Tuning a nanobody against SAP18

The target is histone deacetylase complex subunit SAP18 from Chlorella: MGPPLDPPDRLRSGVVAVVKEPAIDREKVCPLLLRVFPRLGAHHQLEDFARRGDEPKDEVQIYTWMDATLRELCDLVKEVQPAARRPMARLSFAFVYPDRRGKNVMRQVGLVHSTRLGEDDSKSLKQLNFQTGDFLSVAIY

The starting nanobody, numbered sequentially along its chain, is: DVQLQASGGGSVQAGGSLRLSCVASQNIPIFKLAGWYRQVPGSQRERVALIYLERTDYAGSVEGRFTISRDNAKNSIYLQMNNLKPEDSAVYYCRAMSGGSYWGQGTQVTVSS

Co-folded model of the target and the binder:
Amino acid sequence: MGPPLDPPDRLRSGVVAVVKEPAIDREKVCPLLLRVFPRLGAHHQLEDFARRGDEPKDEVQIYTWMDATLRELCDLVKEVQPAARRPMARLSFAFVYPDRRGKNVMRQVGLVHSTRLGEDDSKSLKQLNFQTGDFLSVAIY
Amino acid sequence: DVQLQASGGGSVQAGGSLRLSCVASQNIPIFKLAGWYRQVPGSQRERVALIYLERTDYAGSVEGRFTISRDNAKNSIYLQMNNLKPEDSAVYYCRAMSGGSYWGQGTQVTVSS
């Protein structure tokens, strides 16, 4: 039978397969390199990513896995960015990647509070459809 | 079809205590990020407490009086409500936010003065 007309949840163990996160064995799977571009007060402009090799100089490189959540990424950013440790700071996460025509687009994927819990906290890179090679833009407010 | 079943509501006099429970119908760990919300008729549903891994977060109006907890073995979350006040009267809803957003049907809490 061809592709389903109604693509159901992937998990079929007799339960509604609403949770789609496959387990990642971090002891066996090599981490991916995440190129992070933090900025105070706003995301970097798309033009800042237009030329290969001329990306913003304030890049932070993080090694992580596809099951990393936005809360986990927030905690990692806080280790290297003092502004993100402010109690009322908020981190806006966005992916930067080329569309089918090769033109960069920015897709905001969530907002995480530095110290308070939030509804985006458990969203993972895999759930957000992060692709190897995407840039992670982080606006710190 | 994951169903969240909230229970433990009821009537109590001010100063009293209640414990709310919320259990998922299937033994799936959907409570990684979860919480309790409440709603008074005619108002927006408001967040009361969240739990994410070992971290908790509370609305200021309930801080120090309410405690959220999770029991992964029972696929459940709880809300211990102490020193209840009439303004805590509301329908309380549990919510699981891992991989999606799932709501329980609500349980009524009524606090009389």

All structures here, and the effects of all substitutions, are computed predictions rather than measurements.

What happens when the nanobody takes Y58Q in CDR2 and Y102W in CDR3? The pair is predicted to be advantageous and becomes the running best. Position 58 hydrogen-bonds to target R116 through its backbone, so glutamine serves as tyrosine does. Position 102 loses its hydrogen bond to the backbone of target V18 and finds no steady partner. These contacts do not explain the gain.

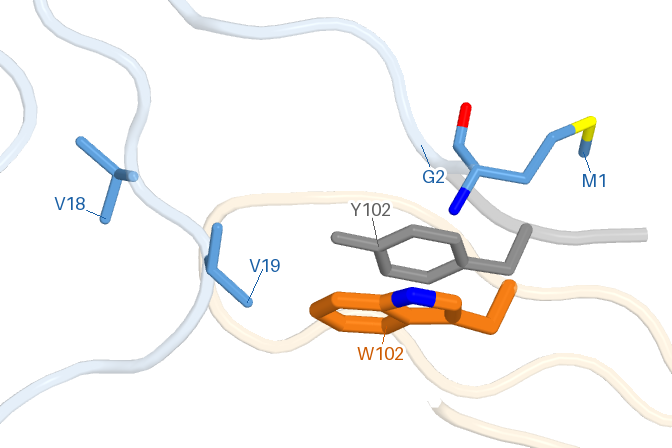
Y102W is shown near target M1, G2, V18 and V19, with the old side chain gray, the new one orange and target residues blue. Only one of the repeated predictions is pictured each time, with dashes for its possible hydrogen bonds; the text counts only contacts that most of the models share.

How do D57L in CDR2 and G100F in CDR3 fare? They are predicted to be severely damaging and are dropped. Binder D57 forms a salt bridge with target R116 and a hydrogen bond to the backbone of L117, while binder G100 has no lasting contact. The variant cannot be placed reliably. Leucine's side chain can make neither polar bond, a plausible cause, though the bulky phenylalanine may contribute.

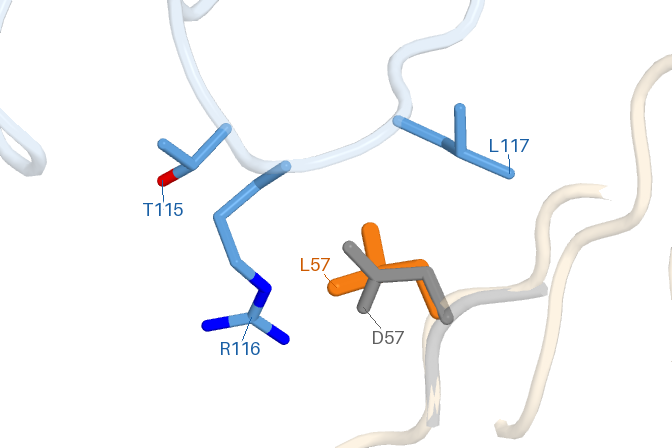
D57L is overlaid on the earlier pose beside target T115, R116 and L117.

What about K32Y in CDR1 with Y52W in CDR2? This pair is predicted to be very damaging, so the running best stands. Binder Y52 hydrogen-bonds to target T69 and lies against R71, L117, D121 and S122, whereas binder K32 only grazes the surface. Tryptophan may be too large for that niche, but no dependable pose emerges to separate the two effects.

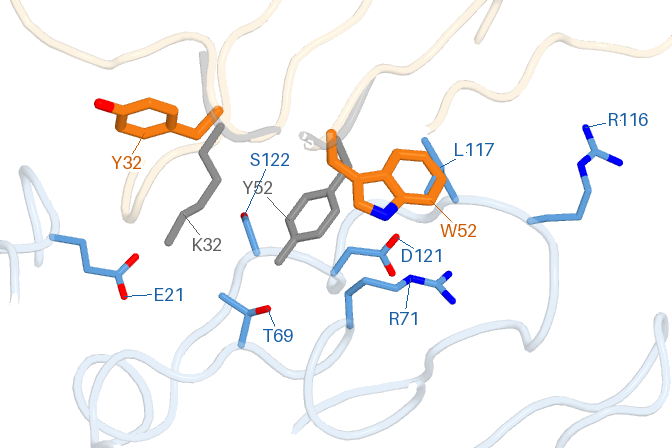
Y52W and K32Y are overlaid on the earlier pose near target E21, T69, R71, L117 and S122.

What follows from R95K and S98N, both in CDR3? They are predicted to be advantageous and are carried forward. Lysine keeps the positive charge and the salt bridge to target E119. Asparagine brushes target S122 as well as Q127, which serine already reaches. Such small differences leave the cause unclear.

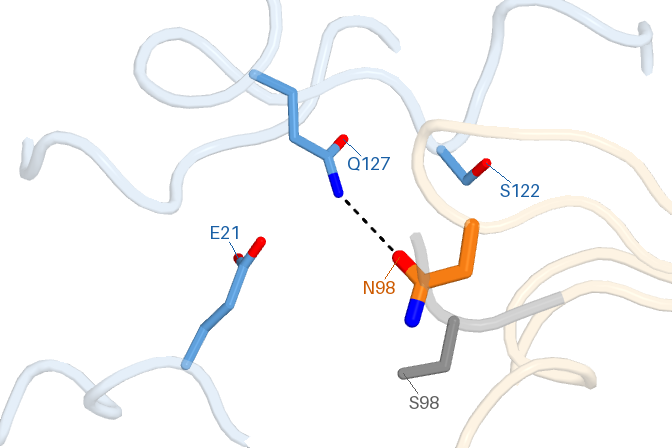
S98N appears with target E21, S122 and Q127.

How does the design respond to A59W in CDR2 and M97L in CDR3? The substitutions are predicted to be tolerated, with no real gain, and are not kept. Alanine only skims target R116, while tryptophan rests against R116 and L117. Leucine, like methionine, lies against target E119 and bonds to S122 through its backbone. The pose shifts and binder E63 gains a salt bridge to target R116, so added contacts need not mean a better design.

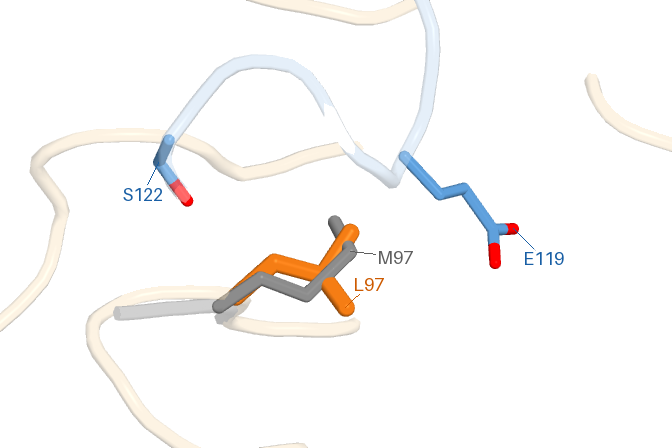
M97L appears with target E119 and S122.

What if R55M in CDR2 is paired with G99L in CDR3? The result is predicted to be highly damaging and is set aside. Binder R55 sits near the like charge of target R71, but also forms a salt bridge with D75 and leans on L117. Binder G99 scarcely meets target Q127. The variant's placement is uncertain, and either the lost arginine contacts or the lost flexibility of glycine could be responsible.

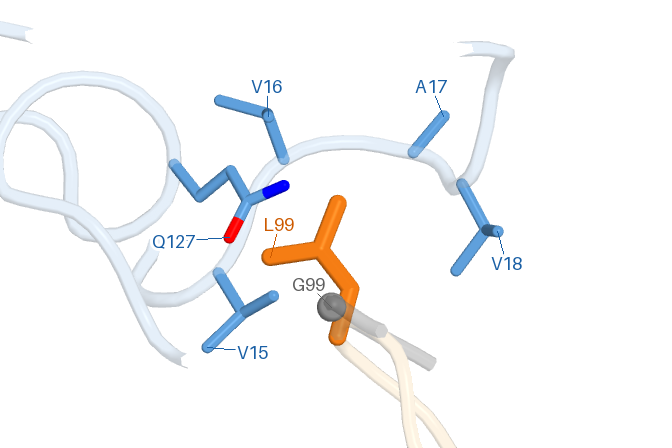
G99L is shown with target V15 to V18 and Q127.

Where do L33H in CDR1 and the reversal K95R in CDR3 lead? Together they are predicted to be advantageous, giving a new running best. Leucine simply rests against target E119 and S122. Histidine keeps that packing, reaches D121, and hydrogen-bonds to S122 and the G118 backbone, which seems to suit this polar target loop. Position 95 still pairs with target E119. As the pose shifts, framework R47 also forms a salt bridge with E119, and binder R55 loses its bridge to target D75.

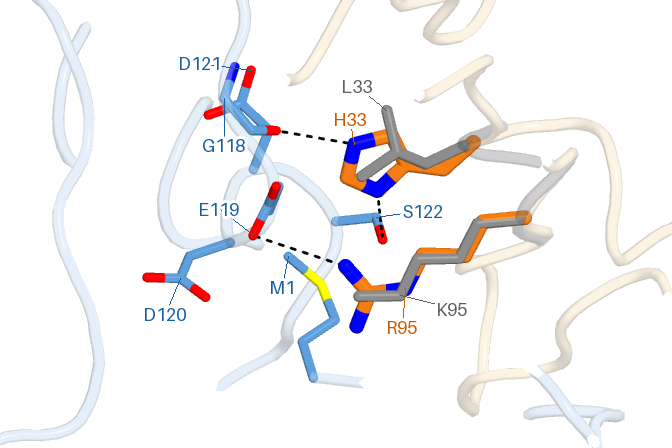
L33H and K95R are shown near target M1 and G118 to S122, with the old binder laid onto the new pose.

What comes of H33K in CDR1 with G99V in CDR3? The combination is predicted to be severely damaging and is discarded. No trustworthy pose results. Flexible lysine may not reproduce histidine's bonds to target G118 and S122. Binder G99 only grazes target V19 and Q127, yet the G99L variant also fares badly, so the glycine may matter too.

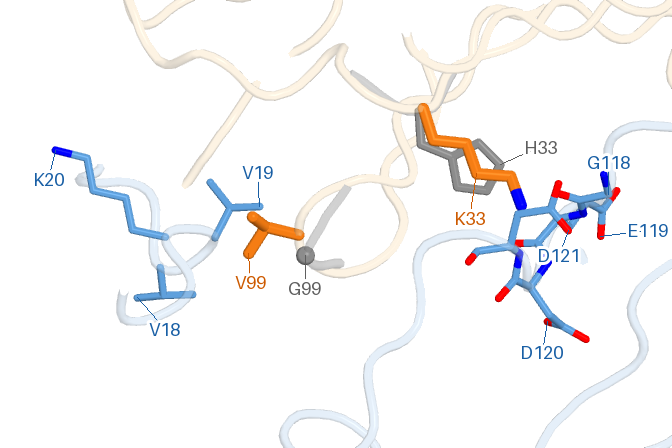
G99V and H33K are overlaid on the earlier pose near target V18 to K20 and G118 to D121.

How about T56Y and A59Q, both in CDR2? These are predicted to be very damaging and are not adopted. Binder T56 lightly touches target L117, binder A59 has no steady partner, and the variant cannot be positioned with confidence. The contacts offer no explanation, though the larger tyrosine might crowd the interface.

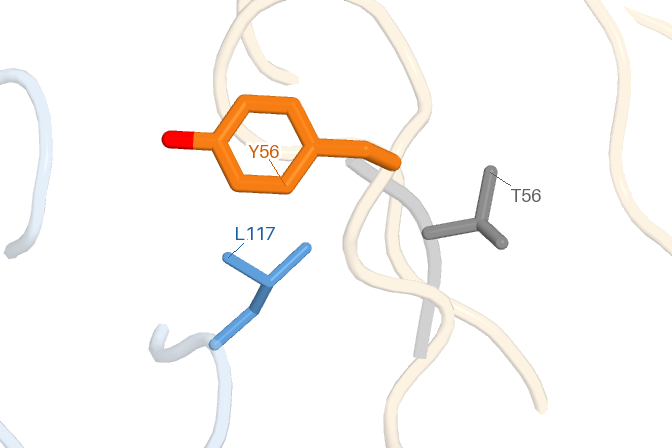
T56Y is overlaid on the earlier pose beside target L117.

What do D57E in CDR2 and N98V in CDR3 do? They are predicted to be strongly damaging, and the running best stays. Glutamate preserves aspartate's salt bridge to target R116 and its bond to the L117 backbone. Valine still brushes target S122 but no longer V19. However, the pose moves and binder Q58 loses its backbone bond to target R116. The longer acid may displace CDR2, although N98V cannot be excluded.

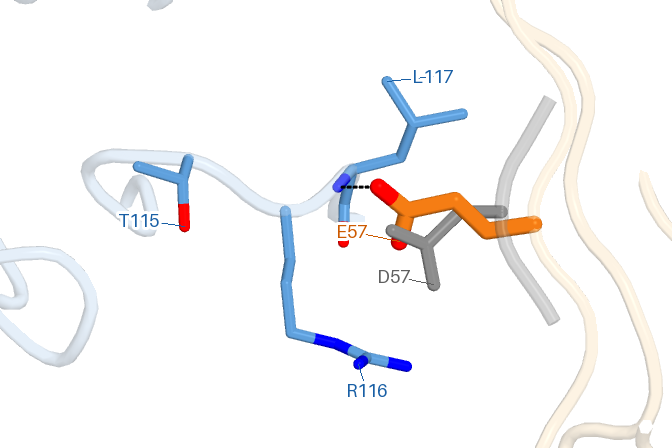
D57E appears with target T115, R116 and L117.

What happens with P29S in CDR1 and the reversal Q58Y in CDR2? This pair is predicted to be tolerated, about level with the running best, which it does not replace. Position 29 has no steady contact either way, and position 58 keeps its backbone bond to target R116. In a shifted pose, binder H33 trades its bonds to target G118 and S122 for one to T69, and binder K32 nears the like charge of target R26.

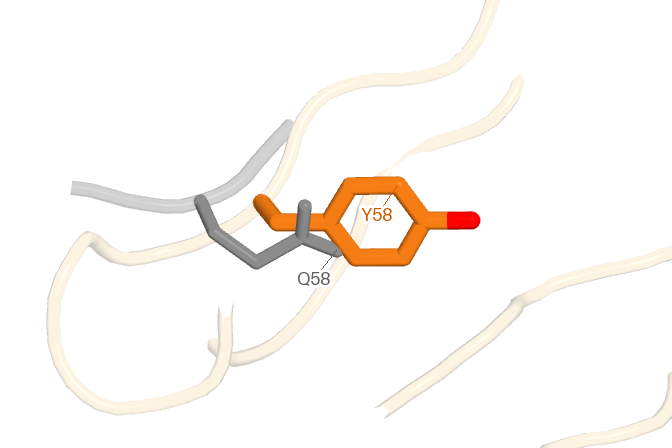
Q58Y is shown with no target residue close enough to draw.

How does Q58Y fare alongside I28L in CDR1? The two are predicted to be highly damaging and are dropped. Binder I28 rests against target V19 and binder Q58 bonds through its backbone to target R116, but the variant yields no reliable pose. Because Q58Y is tolerated in the previous round, suspicion falls on leucine, whose different branching may fit V19 poorly or reshape CDR1.

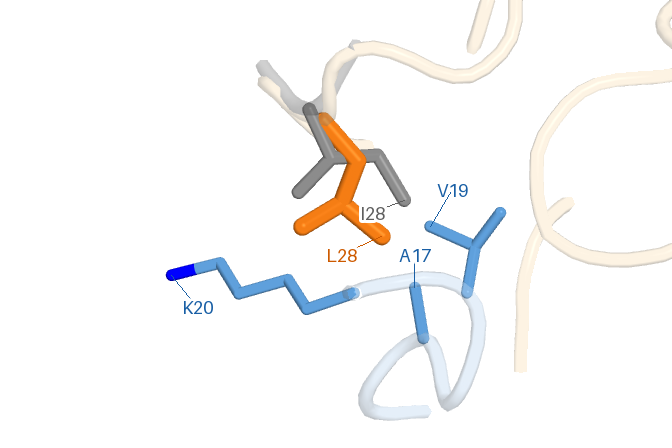
I28L is overlaid on the earlier pose near target A17, V19 and K20.

And if Q58Y comes with H33L in CDR1? That is predicted to be severely damaging, and neither is kept. Leucine still lies against target E119 and S122 but loses histidine's hydrogen bonds. The pose shifts, leaving binder Y58 only grazing target R116 and framework Y37 no longer packed against E119, although binder R55 regains its bridge to target D75. Since Q58Y is tolerated alongside P29S, losing histidine is the likelier cause.

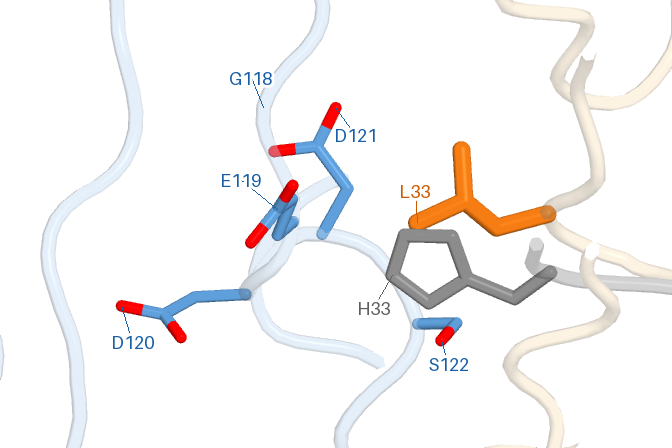
H33L appears with target G118 to S122.

What does Y52D do together with Q58Y, both in CDR2? The pair is predicted to be very damaging, leaving the running best unchanged. Binder Y52 lies against target R71, L117, D121 and S122, and the variant cannot be placed dependably. A short acid probably cannot supply the ring's packing, and it may be repelled by target D121.

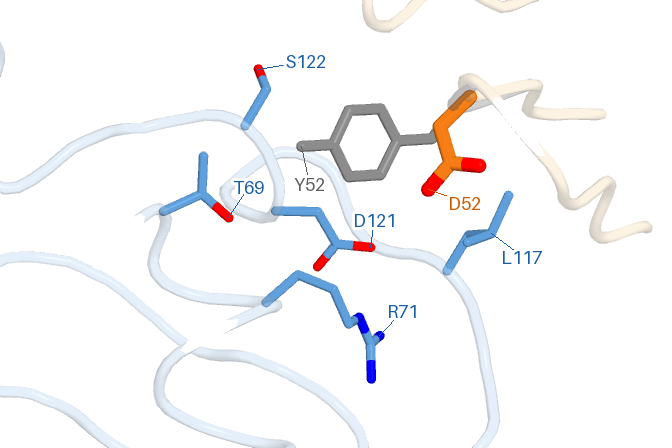
Y52D is overlaid on the earlier pose near target T69, R71, L117, D121 and S122.

What about L50V and Q58E, also in CDR2? They are predicted to be strongly damaging and are set aside. Binder L50 covers target L117 and G118, while binder Q58 bonds through its backbone to target R116. The variant's pose is uncertain. Valine may be too short to reach, or the extra negative charge may be unwelcome next to binder D57.

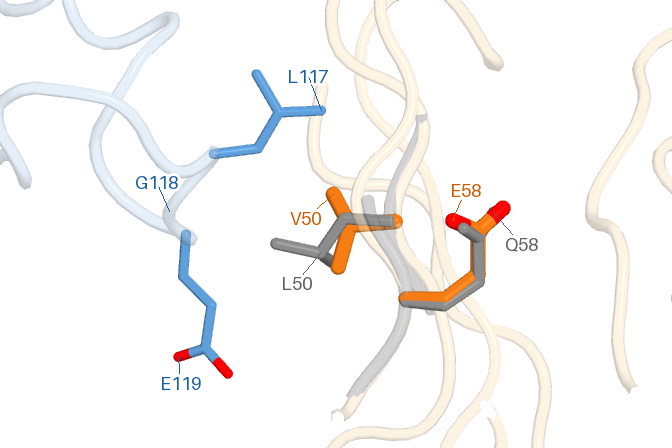
L50V and Q58E are overlaid on the earlier pose near target L117, G118 and E119.

The overall best design comes from the seventh round and is predicted to be far better than the start. It carries L33H, Y58Q, S98N and Y102W: DVQLQASGGGSVQAGGSLRLSCVASQNIPIFKHAGWYRQVPGSQRERVALIYLERTDQAGSVEGRFTISRDNAKNSIYLQMNNLKPEDSAVYYCRAMNGGSWWGQGTQVTVSS

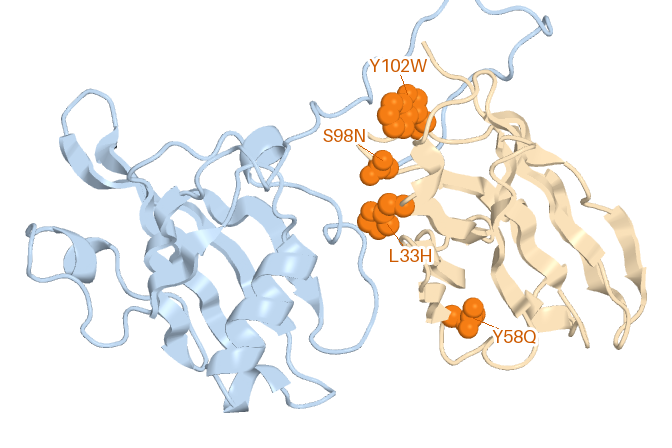
The whole final complex is shown with the target pale blue, the binder pale orange and the side chains that differ from the start as orange spheres.

What, then, does SAP18 want from a binder? The predictions favor a close fit around the target loop from R116 to S122. Target E119 takes positive charges from binder R47 and R95, where lysine also serves, and a hydrogen bond from binder Y37. Target R116 pairs with a short acid at binder position 57 and with the backbone of position 58. Leucine at 50 and tyrosine at 52 cover target L117, histidine at 33 bonds to target G118 and S122, and methionine or leucine at 97 rests on target E119. At the edge of the final model, binder I28, I30 and W102 meet target V19, and binder W103 meets target P3 and P4.

The predictions disfavor variants that replace binder H33, Y52 or D57, shorten L50, alter I28 or R55, or add bulk at T56, G99 or G100. Each of these substitutions comes paired with another, so its individual blame remains an inference.